Q: The target is an EthD domain-containing protein: MIKVSILYPYRENGHFDVDYYCVTHMPLAAKLFGPSLKGWSVDVGINAGPPGTPPPYVAAGHFLFDSTDDFYKVSKSASEQLMADIPNYTDAGNGTTLISEIRISV

The starting nanobody, numbered sequentially along its chain, is: QVQLVESGGGLVQAGGSLRLSCAASGFIDNILGDAWFRRAPGKEREFVAAILVDSGIAFYTDSVKGRFTISRDHAKNTVSLQMNSLRPEDTAVYYCATIDFDTLKKYWGQGTRVTVSA

Backbone model:
């Protein structure tokens, strides 16, 4: 199983609409990816390791797929609409993408 | 055009319950989801709850988790918010919204007032 993570860096004076991301953008992505998508989640940054310090990321979206092939099969057709929606929730532009293999989950 | 009409607001004592309903008229070909927002006096409108049409997954702001339940009747094209264990800080105008999948536009209702007395 693989995880696709979109990480949005924390920026002083940056804008990130968490409610839009949760209510509109991530549900849009889930619908566009369709049944190949096995799960998704949204994280909101609280702090870095030390309490009260700025988090390295303001938010993150995560998508679960069985394989990278399953992700690439649906991501190409979805990417134009998803990228076009980014300005509706942040002024940061594209987030940083990490595609990882889940080796152990308990 | 699409119109959303909320109902079920009113005055209730703390600890009481209310059920809000939102009925849609007009046509939306493909709905992504429905949501409830609220605006307390002197505050900005804030998210309360949402439900996704395809998955049926519901999610809530932290202050209402365990007390509020959102549900959707697909046949009647209505969305409801069951509000239990109401507190004075829940006093607000509650708005329903429907999100169109094709345009991502939110259609808003006029709001229904909820007042929770101590």
């Amino acid at each position: 199983m693989i995880k696709v993570s979109i990480l949005y860096p924390y920026r002083e004076n940056g804008h990130f609409d968490v409610d839009y991301y949760c209510v509109t953008h991530m549900p849009l992505a889930a619908k566009l990816f369709g049944p190949s998508l096995k799960g998704w989640s949204v994280d909101v940054g609280i702090n870095a390791g030390p309490p009260g310090t700025p988090p390295p990321y303001v938010a993150a979206g995560h998508f679960l797929f069985d394989s990278t092939d399953d992700f690439y099969k649906v991501s190409k057709s979805a990417s134009e609409q998803l990228m076009a929606d980014i300005p509706n929730y942040t002024d940061a532009g594209n987030g940083t993408t990490l595609i990882s293999e889940i080796r152990i989950s308990v | 055009q699409v119109q959303l009409v909320e109902s079920g607001g009113g005055l209730v004592q703390a600890g009481g319950s209310l059920r809000l309903s939102c009925a849609a008229s007009g046509f939306i070909d493909n709905i992504l989801g429905d949501a409830w927002f609220r605006r307390a006096p002197g505050k900005e409108r804030e998210f309360v709850a949402a439900i996704l049409v395809d998955s049926g997954i519901a999610f809530y702001t932290d202050s209402v988790k365990g007390r509020f339940t959102i549900s959707r009747d697909h046949a009647k094209n209505t969305v409801s918010l069951q509000m239990n264990s109401l507190r004075p800080e829940d006093t607000a105008v509650y708005y329903c919204a429907t999100i169109d999948f094709d345009t991502l536009k939110k259609y808003w209702g006029q709001g229904t007032r909820v007042t929770v007395s101590a």

A: All structures and binding outcomes here come from computational prediction, not laboratory measurement.

Q: What does L32F, in the binder's CDR1, do?

A: It is predicted to bind far worse. The binder's Leu32 lies against target Thr24, Pro27, Leu28 and Lys31, a helical stretch. With phenylalanine, the model cannot place the nanobody reliably. The larger, rigid ring may not fit where leucine does.

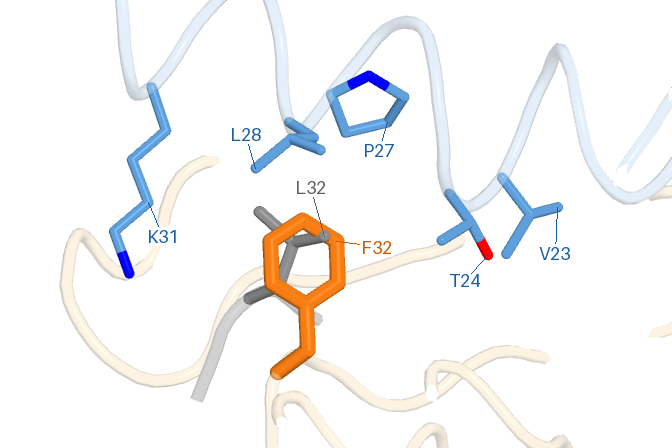
L32F is shown with the old side chain in gray, the new one in orange, and target Val23, Thr24, Pro27, Leu28 and Lys31 in blue. Here and below, any dashes link polar atoms that lie close in one sampled model; the description keeps to bonds found in a majority of the models.

Q: What about D54N, in CDR2?

A: The calculation strongly disfavors it. Binder Asp54 forms a salt bridge with target Lys31, whereas the asparagine candidate has no dependable binding arrangement. Asparagine is almost the same size but neutral, which suggests that the negative charge matters.

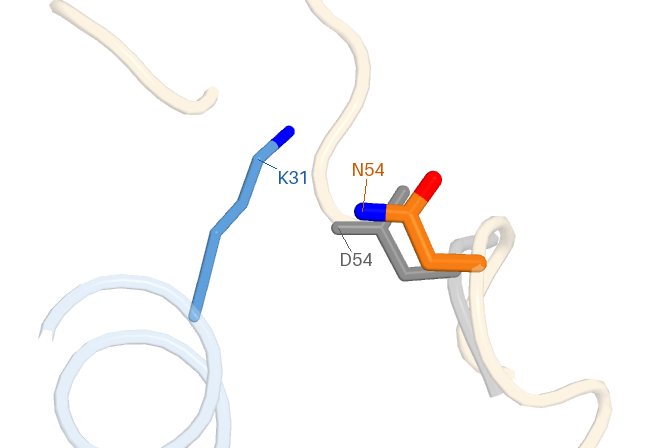
D54N is shown beside target Lys31.

Q: And L32Y, back in CDR1?

A: This candidate is much less likely to bind, by the model, and no convincing complex emerges. Tyrosine adds a hydroxyl to the phenylalanine ring, so both may be too bulky for the space leucine fills beside target Pro27 and Leu28.

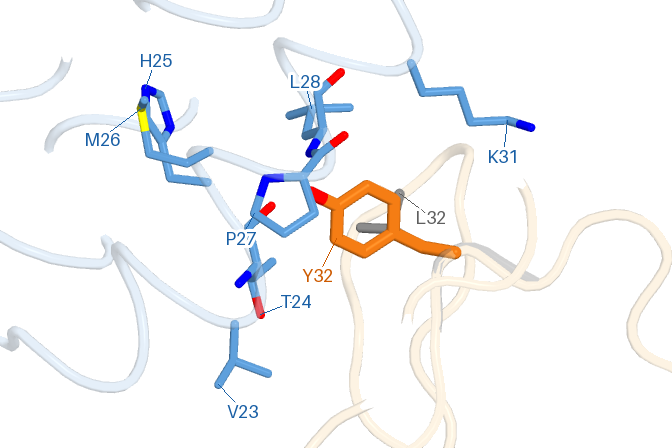
L32Y is laid onto the parent's pose, near target Thr24, Pro27, Leu28 and Lys31.

Q: How does F101W, in CDR3, fare?

A: It underperforms in silico. Binder Phe101 rests against the target's Leu28, Lys31 and Leu32, where two leucines and lysine's hydrocarbon stem offer a nonpolar surface. Tryptophan's double ring may be too large there, though the complex is too uncertain to show new contacts.

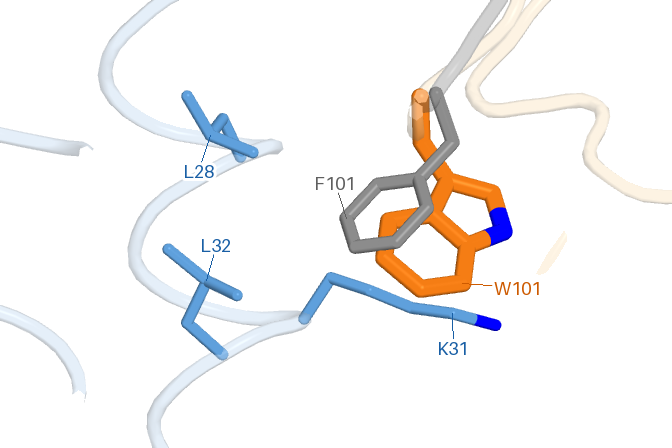
F101W is shown with target Leu28, Lys31 and Leu32.

Q: What if CDR3 takes F101Y and L104I together?

A: Predicted binding is far worse, with no reliable placement on the target. In the parent sequence, binder Leu104 contacts target Thr24, Leu28 and Asp85. Isoleucine branches closer to the backbone, while tyrosine brings a polar group to Phe101's largely nonpolar site. This candidate cannot separate the two effects.

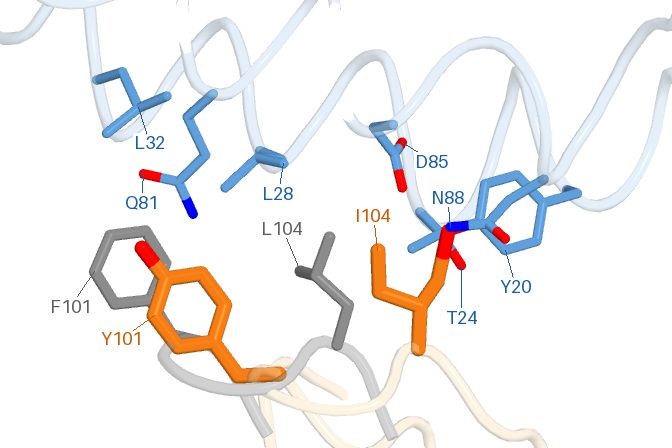
L104I and F101Y appear with target residues including Thr24, Leu28, Leu32 and Asp85.

Q: What happens with K106N, further along CDR3?

A: It is predicted to bind worse. Binder Lys106 only grazes target Tyr20 and Thr24, and the shorter asparagine keeps no consistent contact. So small a difference in contacts does not clearly explain the result.

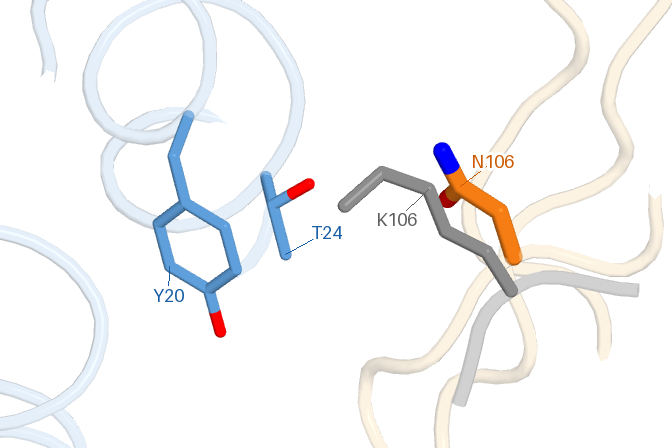
K106N is shown near target Tyr20 and Thr24.

Q: How about L52M in CDR2, combined with K106I?

A: The pair outperforms the parent sequence in silico, and both changes carry forward. Binder Leu52 touches target Pro27, and the longer, flexible methionine reaches Ala30 as well. Binder Ile106 settles against target Tyr20, and binder Ile99 gains contact with target Thr24. Broader nonpolar contact is a plausible reason, but neither change can be credited alone.

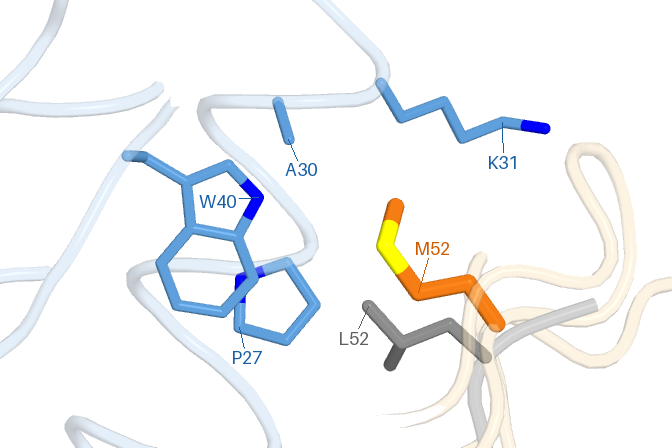
L52M is shown with target Pro27, Ala30, Lys31 and Trp40.

Q: On that new parent sequence, what does D54Q do?

A: By the model, it makes binding much less likely. The salt bridge from binder Asp54 to target Lys31 gives way to a glancing touch. Glutamine is longer than asparagine but equally uncharged, again pointing to a need for charge.

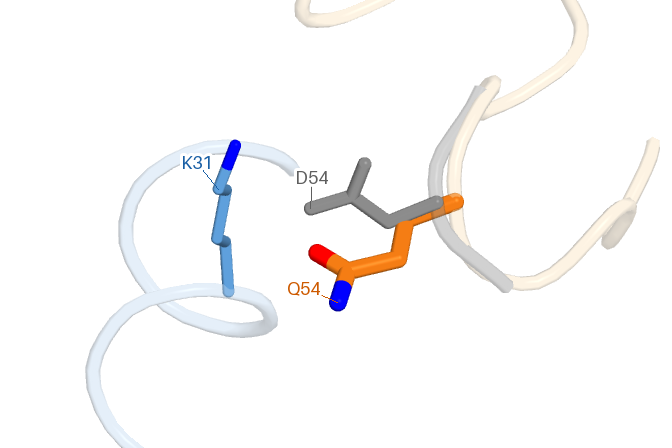
D54Q appears beside target Lys31.

Q: And G33V, in CDR1?

A: The calculation favors it, so Val33 joins Met52 and Ile106 in the parent sequence. Glycine has no side chain and makes no lasting target contact here, while valine lies against target Pro27. Binder Met52 also shifts its contact from target Ala30 to Trp40. Valine probably fills unused space beside proline's nonpolar ring.

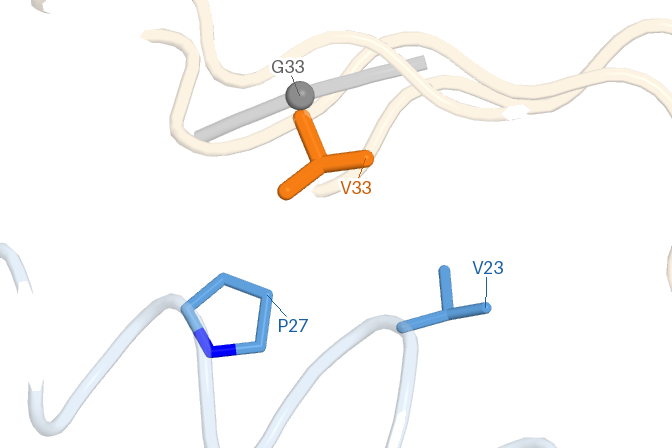
G33V is shown with target Val23 and Pro27.

Q: What comes of I106N, in CDR3?

A: It is predicted to bind about as well, and the parent sequence keeps isoleucine. In this parent, binder Ile106 only brushes target Tyr20 and Thr24, and asparagine brushes just Thr24. The position now seems peripheral, although these contacts do not explain why replacing lysine with asparagine is costly in the starting design.

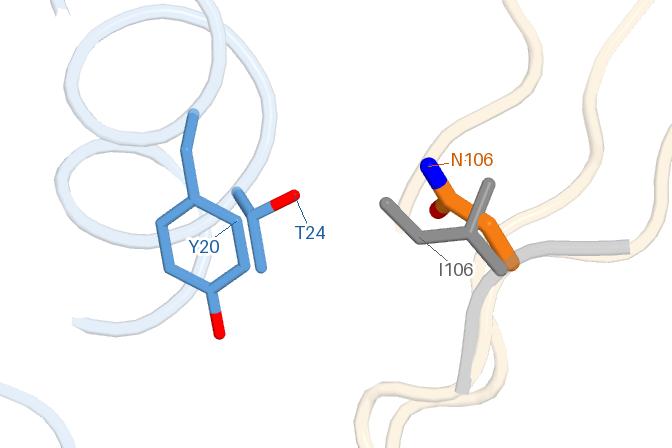
I106N is shown near target Tyr20 and Thr24.

Q: What about D54I, in CDR2?

A: This candidate underperforms by a wide margin in silico and has no well-defined bound position. Isoleucine offers target Lys31 neither a charge nor a side-chain hydrogen bond. As with both amides, losing the salt bridge is the likely cause.

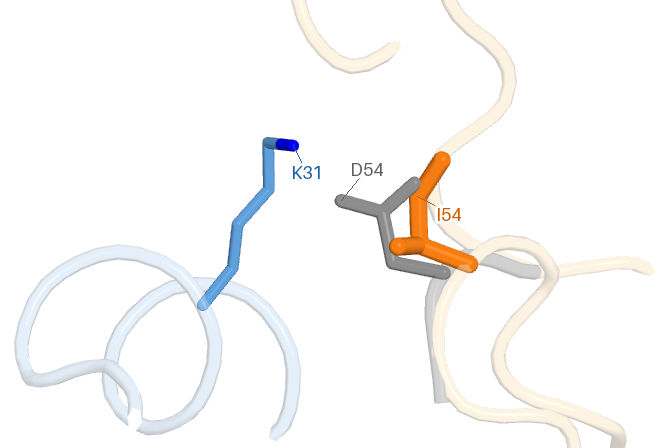
D54I is shown next to target Lys31.

Q: How does M52W do in the same loop?

A: It is predicted to bind far worse. Tryptophan still touches target Pro27 and Trp40, but other contacts move. Binder Phe37 loses target Asp19 and Val23, and binder Phe59 loses target Pro27. In exchange, binder Val33 and Ala50 reach target Val23, and binder Asn30 hydrogen-bonds to target Lys31. The bulky ring may push the nanobody into a poorer overall fit.

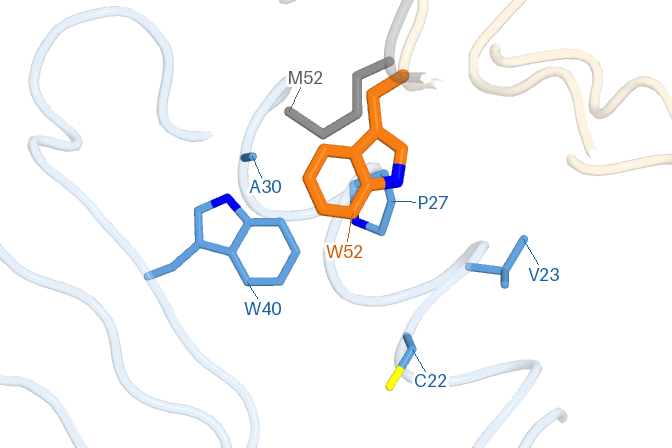
M52W appears with target Cys22, Val23, Pro27, Ala30 and Trp40.

Q: And M52L together with I99L, in CDR3?

A: The calculation heavily disfavors the pair and finds no trustworthy complex. In the parent sequence, Met52 contacts target Pro27 and Trp40, and Ile99 contacts target Val23. Leucine at 52 is compatible with the starting complex, so the altered branching at 99 is suspect, but that change is not isolated.

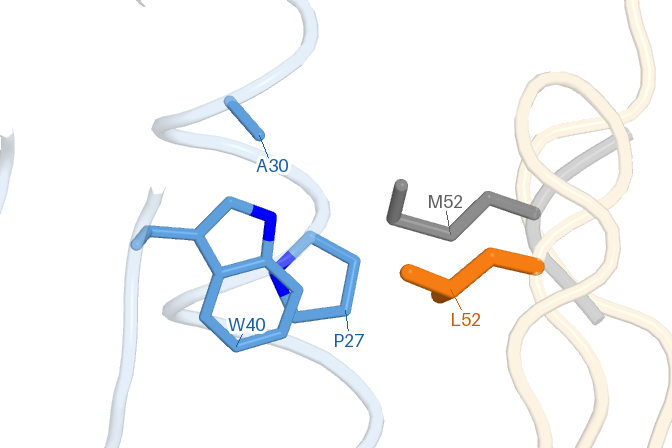
M52L is shown with target Pro27, Ala30 and Trp40.

Q: What do L32Q in CDR1 and F59M in CDR2 do together?

A: They make binding far less likely, by the model, and leave the nanobody's placement uncertain. Binder Leu32 covers target Pro27, Leu28 and Lys31 in the parent sequence, while binder Phe59 spans target Cys22, Val23, Pro27 and Trp40. Either a polar amide at 32 or the loss of a flat ring at 59 could disrupt this hydrophobic contact.

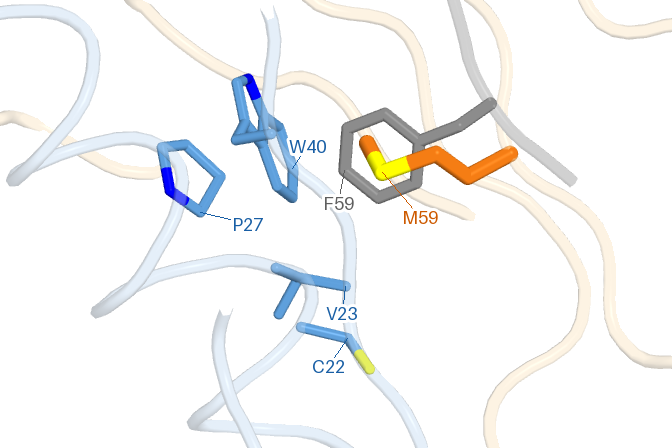
F59M is shown with target Cys22, Val23, Pro27 and Trp40.

Q: What about L32V with F101Y?

A: This candidate is predicted to bind much worse. Binder Val32 keeps target Pro27 but no longer reaches Leu28 or Lys31, whereas binder Tyr101 retains phenylalanine's partners. Elsewhere, binder Leu104 loses target Thr24, and binder Asn30 gains a hydrogen bond to target Lys31. The contacts suggest that valine is too short, without ruling out a cost from tyrosine.

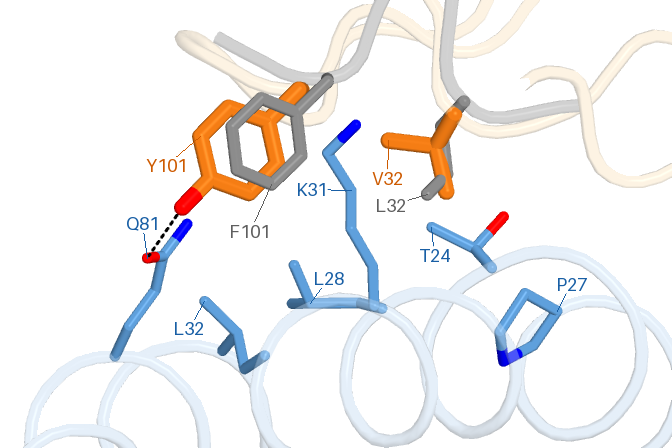
F101Y and L32V appear with target residues including Pro27, Leu28, Lys31 and Leu32.

Q: How does M52D, in CDR2, turn out?

A: It greatly underperforms the parent sequence in silico. Methionine lies against target Pro27 and Trp40, but aspartate hardly reaches Pro27, and binder Phe59 loses target Cys22. A short, charged side chain is probably a poor match for these largely nonpolar rings.

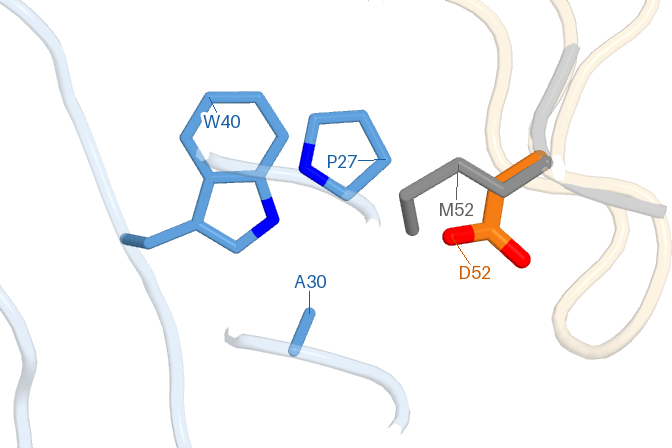
M52D is shown with target Pro27, Ala30 and Trp40.

Q: And N30Q in CDR1, paired with F59Q?

A: The calculation disfavors this candidate. Binder Gln30 hydrogen-bonds to target Lys31, which Asn30 only skims. Binder Gln59 hydrogen-bonds to the backbone of target Cys22 but gives up phenylalanine's packing against Cys22, Val23, Pro27 and Trp40. The new bonds may not repay that loss, though neither change is tested alone.

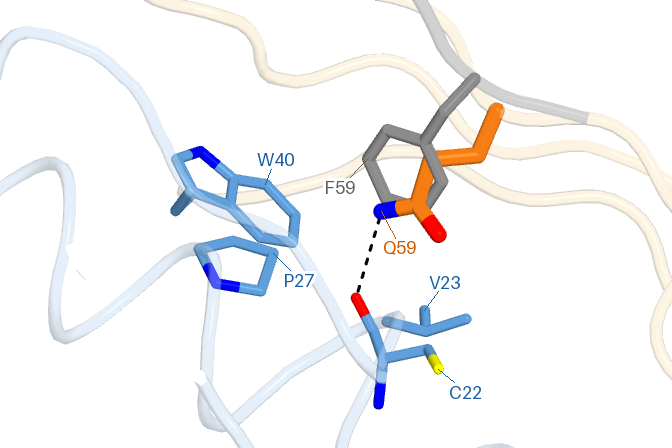
F59Q appears with target Cys22, Val23, Pro27 and Trp40.

Q: What does F59Y do by itself?

A: Predicted binding is essentially unchanged, and Phe59 stays in the parent sequence. Tyrosine keeps contact with target Trp40 and hydrogen-bonds to the backbone of target Cys22, while contacts with Val23 and Pro27 drop away. With an aromatic ring retained, this looks like an even trade.

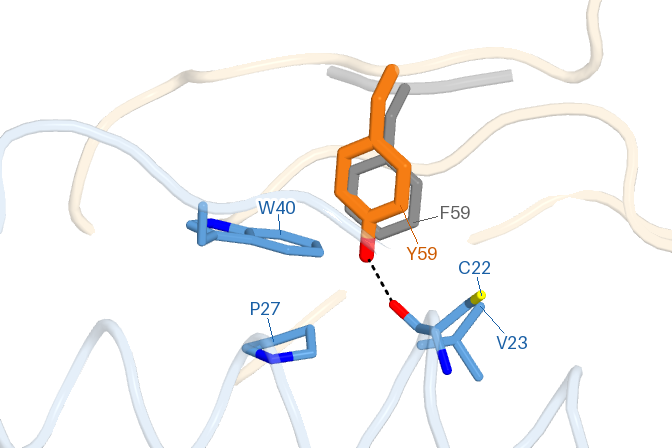
F59Y is shown with target Cys22, Val23, Pro27 and Trp40.

Q: And F59Y together with F101Y?

A: The pair performs on a par with the parent sequence in silico, and neither change is kept. Binder Tyr59 makes the same contacts as before, and binder Tyr101 touches target Leu28 and Lys31 but loses the target's Leu32. Tyrosine at 101 thus seems tolerable. That points toward L104I and L32V as the harmful changes in the earlier pairs, although the surrounding sequences differ.

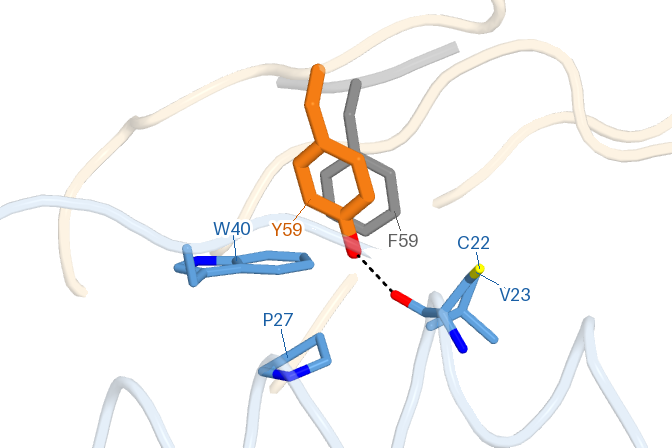
F59Y is drawn among target Cys22, Val23, Pro27 and Trp40.

Q: Which design is best overall?

A: The one carrying G33V, L52M and K106I, which has a confidently modelled interface and is predicted to bind far better than the start: QVQLVESGGGLVQAGGSLRLSCAASGFIDNILVDAWFRRAPGKEREFVAAIMVDSGIAFYTDSVKGRFTISRDHAKNTVSLQMNSLRPEDTAVYYCATIDFDTLKIYWGQGTRVTVSA

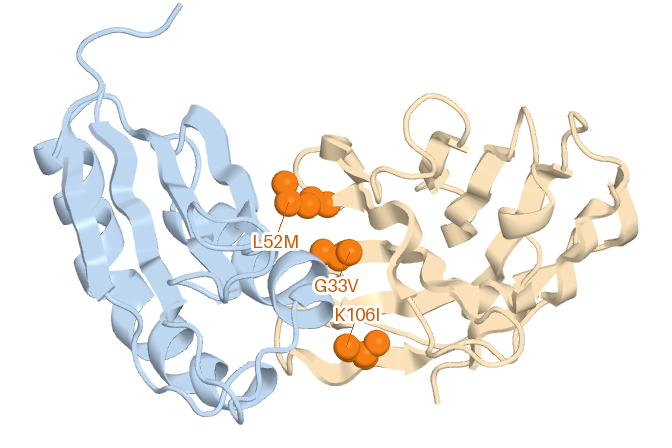
The whole final complex shows the target in pale blue and the binder in pale orange, with side chains that differ from the start as orange spheres.

Q: What does this target want from a binder?

A: The predictions favor a closely fitted hydrophobic cover over the target's helical surface around Val23, Pro27 and Leu28, extending to Trp40 on a strand, plus a negative charge facing Lys31. Binder Asp54 supplies that charge, and every neutral replacement tried is strongly disfavored.

Around target Pro27, the model prefers leucine at binder position 32, valine over glycine at 33, a flexible nonpolar methionine at 52, and phenylalanine or tyrosine at 59. In CDR3, Ile99 meets target Val23, while Leu104 and a phenylalanine or tyrosine at 101 cover target Leu28. The binder's framework residues Phe37 and Phe47 contact target Asp19 and Val23, though no change probes them, and binder position 106 appears peripheral in the final design.

The predictions argue against aromatic rings at binder position 32, tryptophan at 52 or 101, and aspartate at 52. Paired changes also suggest, less firmly, avoiding a shorter or polar residue at 32, a non-aromatic one at 59, and swaps between leucine and isoleucine at 99 or 104. Overall, they favor preserving nonpolar fit and the salt bridge over trading them for extra hydrogen bonds.